The target is a DUF2240 family protein from a Thermoplasmata archaeon.

Target sequence: MEKMEQLIAFLFQRSGKKVMRDSDIYAALSYELGWLTPAQSMVLIKECLDKGLLKEVEGGYTPAFEYESIEIPLGFKINGSEFEIPHEKGEKELLPSIISEIEGRGMKRESAEKEIRRISEKERVIPEVAALILAREKGIEISKFIEKAWGIIKSM

Starting binder sequence: NDYEEEKKKIRKVRRLFLRLVMDLMYDPLIKYLETGDESILKILKSKRELLVSYLYDTYYPDEDSIEAYNELANLSIEELARQVVEIIKKRRQ

Predicted complex (target, then binder):
Amino acid sequence: MEKMEQLIAFLFQRSGKKVMRDSDIYAALSYELGWLTPAQSMVLIKECLDKGLLKEVEGGYTPAFEYESIEIPLGFKINGSEFEIPHEKGEKELLPSIISEIEGRGMKRESAEKEIRRISEKERVIPEVAALILAREKGIEISKFIEKAWGIIKSM
Amino acid sequence: NDYEEEKKKIRKVRRLFLRLVMDLMYDPLIKYLETGDESILKILKSKRELLVSYLYDTYYPDEDSIEAYNELANLSIEELARQVVEIIKKRRQ
Repeated sequence: MEKMEQLIAFLFQRSGKKVMRDSDIYAALSYELGWLTPAQSMVLIKECLDKGLLKEVEGGYTPAFEYESIEIPLGFKINGSEFEIPHEKGEKELLPSIISEIEGRGMKRESAEKEIRRISEKERVIPEVAALILAREKGIEISKFIEKAWGIIKSM
Repeated sequence: NDYEEEKKKIRKVRRLFLRLVMDLMYDPLIKYLETGDESILKILKSKRELLVSYLYDTYYPDEDSIEAYNELANLSIEELARQVVEIIKKRRQ
């Protein structure tokens, strides 16, 4: 819990921005810092929203708490082992499965993740739906993903 | 205010997803209505909830009514297919 507050404070202090899009948070965590995979970064954003640590505003997300005064410990970092078991209870995570299909059509994983992020922001949908849109654009048969995606949407 | 915005976001996600699914099902729906193909009927039966939910979200976007949902849920697969096809045709102009 306190690590999530410190992480959010770190990201926003580091960026100098009061508002960050998911694409900014995603790029910082996954590509610039290398602390989390893209899938883990998406889970983190959702969890912070659910816990009220981030709030959505025009243009992106901002901390829902006073973060500028939070002291970040020397050597602060997080790693993917803190996310070794996502909160999902299913056999395979839906989003990674869709991304794997997109990779099978020749798109690099980083490019697929970037495009999913772009679609998710533009259409204001969860990454799973954005991934389905991208997969369909690539000619992938997505019928096998529909039931699990619907289950996620119903639980929202 | 925050409750209303979250409700709007959820409904938008749901609507875009259902629209994506129904666009995929359009050609099967048309073929079923034209031919009565039993293998397509079996597929439509397995996706009945999606058909009903699509119609419900289309007709009652601002309403939470179990009664309205149940009326749609009582329609035959043929009638659900017909109504979905009509909505998609109208949207495609």

All structures and binding effects here are model predictions, and experiments might show something different.

Problem: What does L24N, on the binder's first helix, do to the starting design?

Solution: It ranks far worse. L24 lies against target R136 and I142, whereas asparagine meets target W150 in a shifted pose, and binder V13 loses target V125. A short polar group seems a poor substitute for leucine here. The starting design remains the incumbent, the best so far.

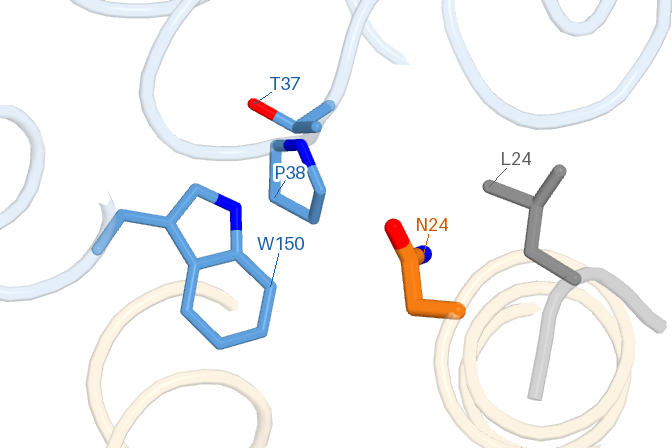
L24N near target T37, P38 and W150, with the old binder overlaid on the new pose; the old side chain is gray, the new orange and the target blue. Only one of the repeated predictions is pictured each time, with dashes for its possible hydrogen bonds; the text goes by what most predictions agree on, which may be fewer bonds.

Problem: How does V13K, earlier on that helix, fare?

Solution: The modelled interface deteriorates sharply. Valine nestles among target V125, I126, I153 and M156, but lysine only grazes target R124, V125 and M156 as the binder moves. This nonpolar patch probably cannot accommodate a long, charged side chain.

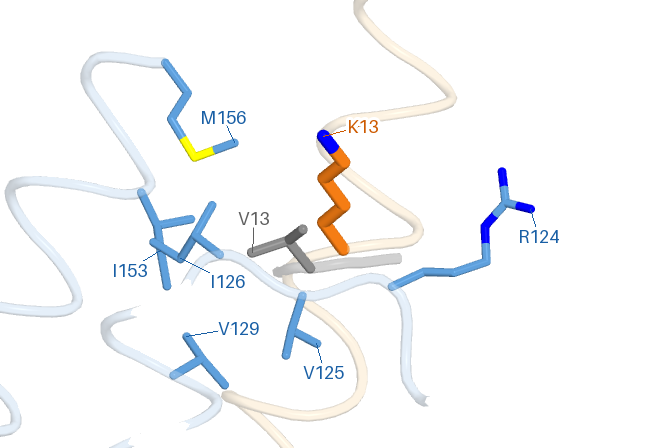
V13K with target V125, I126, I153 and M156.

Problem: What if L18G, L24N and M25I are made together on the first helix?

Solution: The candidate ranks worse. Glycine gives up L18's contact with target W150, N24 hydrogen-bonds to target E141 and S143 while touching I142, and binder position 25 has no lasting contact either way. Binder L20 gains target I133, but binder E49 loses its hydrogen bond to target W150. L24N is costly alone, though the edits' shares here cannot be separated.

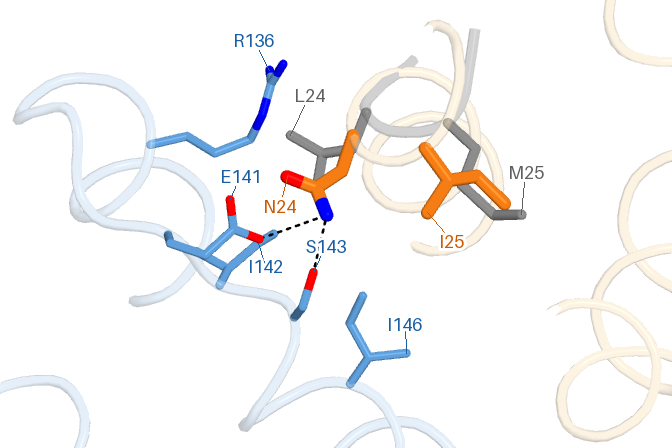
L24N and M25I with target R136, E141, I142 and S143.

Problem: What follows from F17L, midway along the first helix?

Solution: By the model, binding becomes far less likely. The phenylalanine ring sits in a pocket formed by target V129, L132, I146, A149, W150 and I153. With leucine, the binder cannot be placed reliably, suggesting that hydrophobicity alone is insufficient.

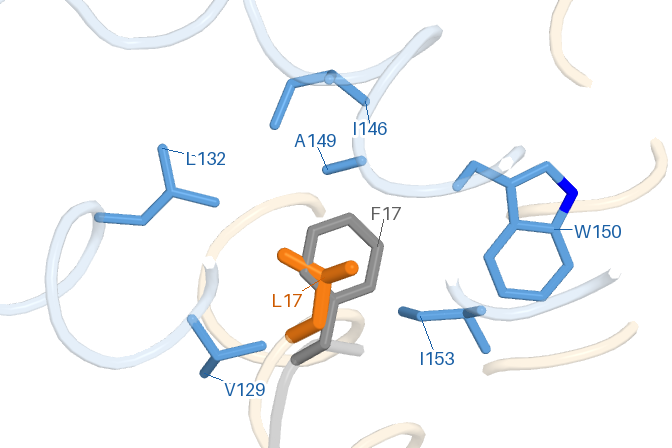
F17L with target V129, L132, I146, A149, W150 and I153.

Problem: How about F17M and L24I, combined with S53I on the second helix?

Solution: This set is expected to hurt badly. The original residues touch the target's pocket, its R136 and I142, and its W150, respectively, while the candidate has no dependable pose. Losing the ring is a plausible cause, but no edit is isolated.

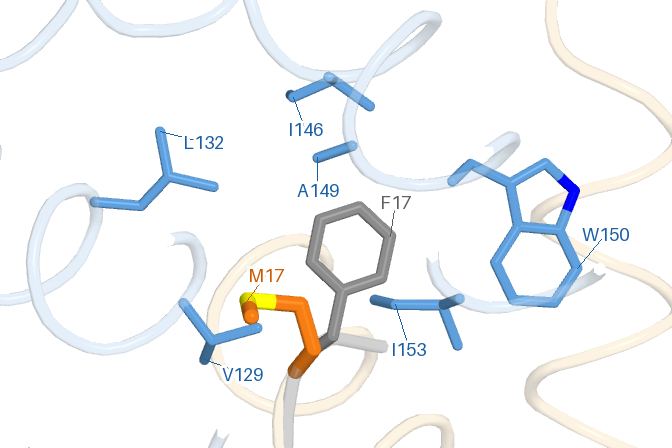
F17M overlaid on the earlier pose, with target L132, I146, W150 and I153.

Problem: What comes of K9Y, near the start of the first helix?

Solution: The modelled interface improves. Lysine has no persistent partner, whereas tyrosine rests against target M156, presumably extending the nonpolar contact beside binder I10 and V13. K9Y joins the incumbent.

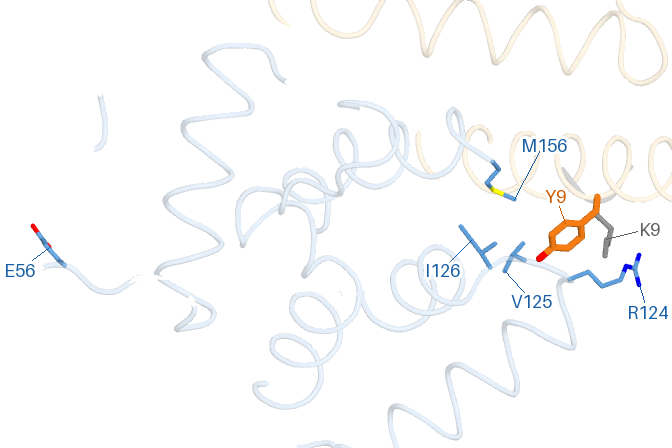
K9Y with target R124, V125, I126 and M156.

Problem: Where does F17R rank against this incumbent?

Solution: It ranks far worse. The ring's contacts in the target pocket give way to an uncertain pose. Burying arginine's charge among nonpolar side chains would probably be costly.

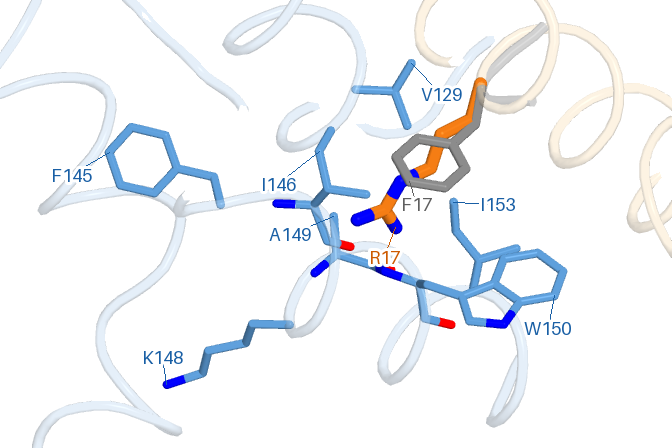
F17R overlaid on the earlier pose, with target V129, I146, A149, W150 and I153.

Problem: On the second helix, what is the effect of L50V?

Solution: The edit is expected to hurt. Both leucine and valine touch target W150, so the contacts alone do not explain the loss. The shorter valine may cover the ring less well.

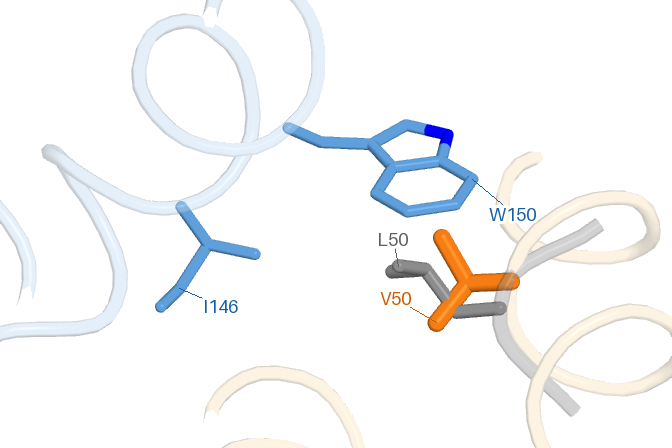
L50V with target I146 and W150.

Problem: And L50E, at the same position?

Solution: The model finds this candidate less likely to bind. Glutamate also keeps the contact with target W150, but its charged tip may suit an aromatic surface less than leucine does.

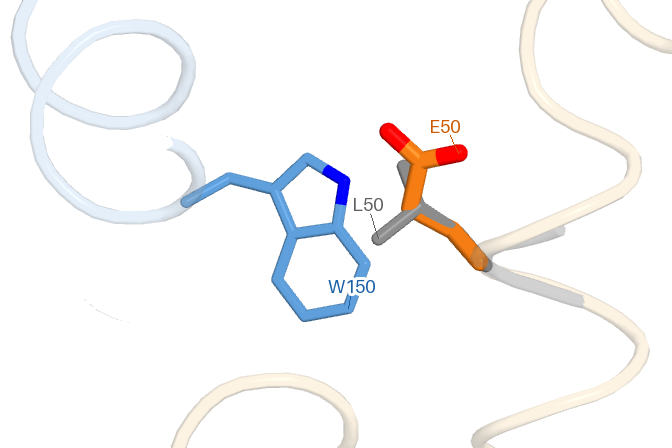
L50E with target W150, the old binder overlaid on the new pose.

Problem: What does the model make of F17G?

Solution: The modelled interface deteriorates severely, and the binder's placement becomes unreliable. Glycine offers no side chain to the target pocket that phenylalanine fills, and it may also loosen the helix.

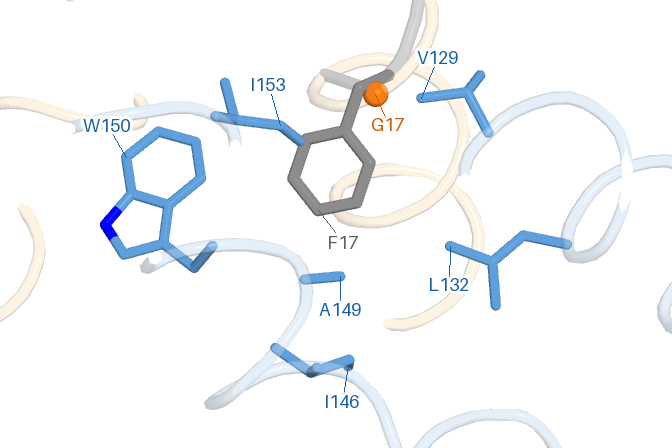
F17G with target V129, L132, I146, A149, W150 and I153.

Problem: How does L24E perform beside target R136?

Solution: It ranks far worse. Glutamate could in principle pair with arginine, yet no convincing pose replaces leucine's packing on target R136 and I142. Together with L24N, this suggests a need for nonpolar contact here.

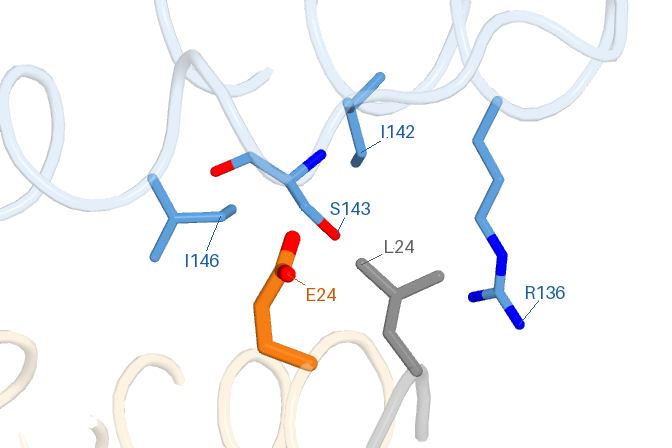
L24E overlaid on the earlier pose, with target R136, I142, S143 and I146.

Problem: What happens with F17V?

Solution: Predicted binding becomes much less likely, with no trustworthy pose. Valine is nonpolar but probably too small to span the target pocket from L132 to W150 as the ring does.

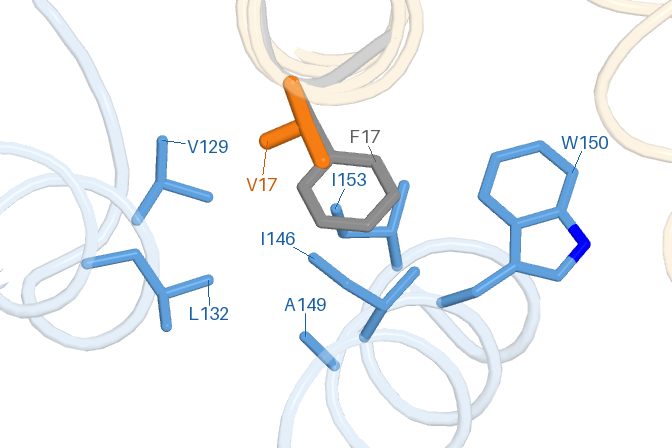
F17V overlaid on the earlier pose, with target V129, L132, I146, A149, W150 and I153.

Problem: What does K12R, on the first helix, change?

Solution: The candidate ranks better. In the incumbent, K12 merely sits near the like charge of target R124. Arginine shares that charge but also packs against R124, perhaps because flat guanidinium groups can stack. K12R is carried forward.

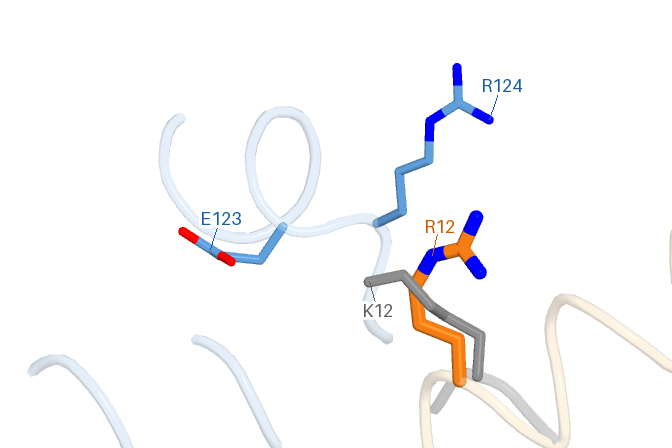
K12R with target E123 and R124.

Problem: How does Y26F, late in the first helix, compare?

Solution: The ranking is essentially unchanged. Neither ring has a steady hold on the target, so removing the hydroxyl apparently matters little. The incumbent keeps Y26.

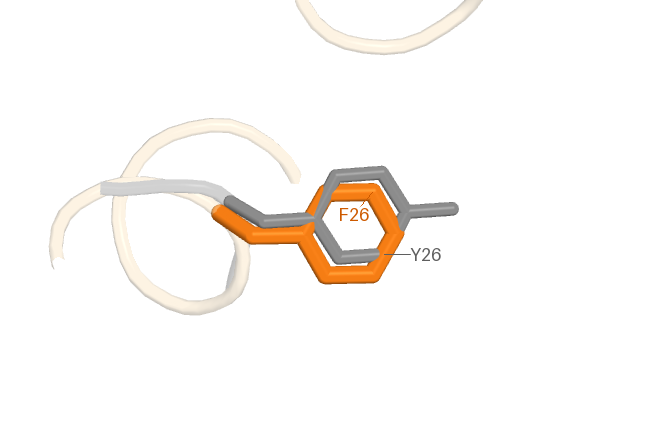
Y26F, with no target residue close enough to draw.

Problem: Back at binder position 9, what does Y9L bring?

Solution: The modelled interface deteriorates. In the current incumbent, tyrosine lies against target R124, V125, I126 and M156 and hydrogen-bonds to the backbone of I126. Leucine only brushes target R124, probably for lack of reach, and its side chain cannot form that bond.

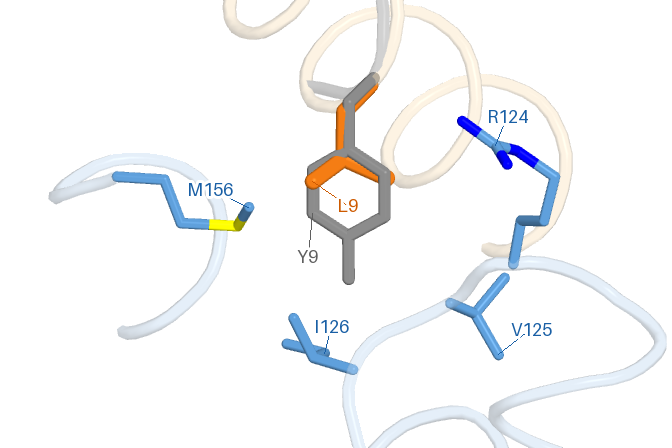
Y9L with target R124, V125, I126 and M156.

Problem: What is the result of L20Y, a helical turn beyond binder F17?

Solution: It is expected to hurt greatly. Leucine contacts target L132 and I142, while tyrosine keeps I142 and trades L132 for I133 and R136. Binder Y9 also loses target R124 and V125, suggesting that the larger ring disturbs how the whole helix sits.

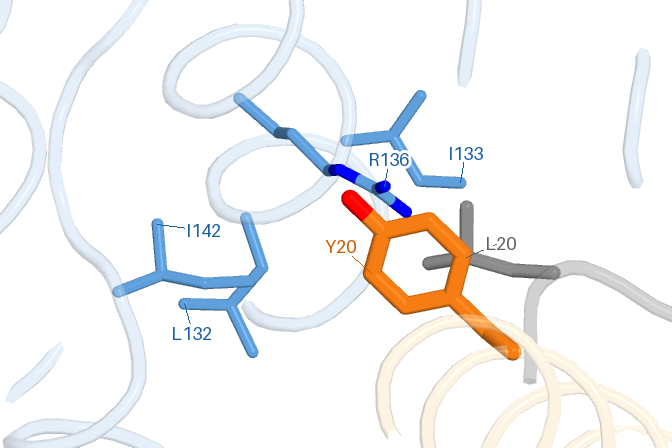
L20Y with target L132, I133, R136 and I142.

Problem: How do E6R and L16V on the first helix fare with S39E on the second?

Solution: Together they rank better. R6 lightly touches target M156 where glutamate had no stable contact, V16 keeps leucine's contact with target V125, and binder position 39 engages nothing steadily before or after. Binder R12 gains a salt bridge to target E123, while binder Y9 loses target R124. The bridge may contribute, but no single edit can be credited. All three enter the incumbent.

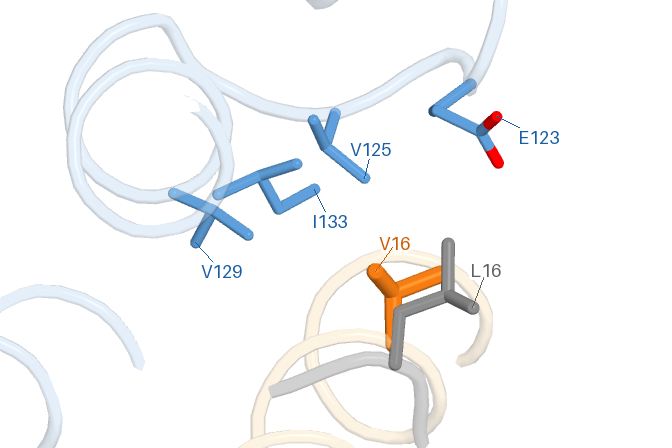
L16V with target E123, V125, V129 and I133.

The best design overall carries E6R, K9Y, K12R, L16V and S39E. It ranks far better than the start, and its interface is predicted with confidence.

Final binder sequence: NDYEERKKYIRRVRRVFLRLVMDLMYDPLIKYLETGDEEILKILKSKRELLVSYLYDTYYPDEDSIEAYNELANLSIEELARQVVEIIKKRRQ

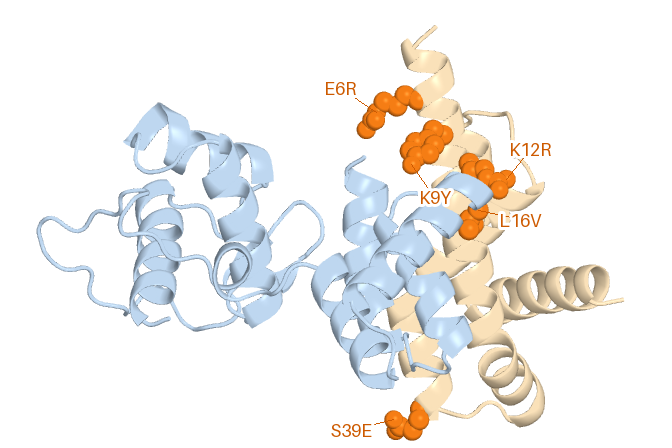
The final complex, with the target pale blue, the binder pale orange and the changed side chains as orange spheres.

For this target, the predictions favor a helix that lays nonpolar side chains along its hydrophobic surface, anchored by binder F17 in the pocket between target L132 and W150. Leucine, valine, glycine and arginine are all far poorer at that position. Around it, binder V13 suits the patch near target I126 and I153, while binder L20 and L24 suit the region around target I142. Avoid lysine at binder position 13, tyrosine at 20, and asparagine or glutamate at 24.

Along the target loop from E123 to I126, the model prefers binder Y9, with its ring and backbone hydrogen bond, and binder R12, which packs on target R124 and in the final design pairs with E123. On the second helix, it favors binder L50 over valine or glutamate against target W150. Binder R14, L18, E49 and S53 also surround that tryptophan, and E49 forms a salt bridge with target K154, though none of these is tested alone.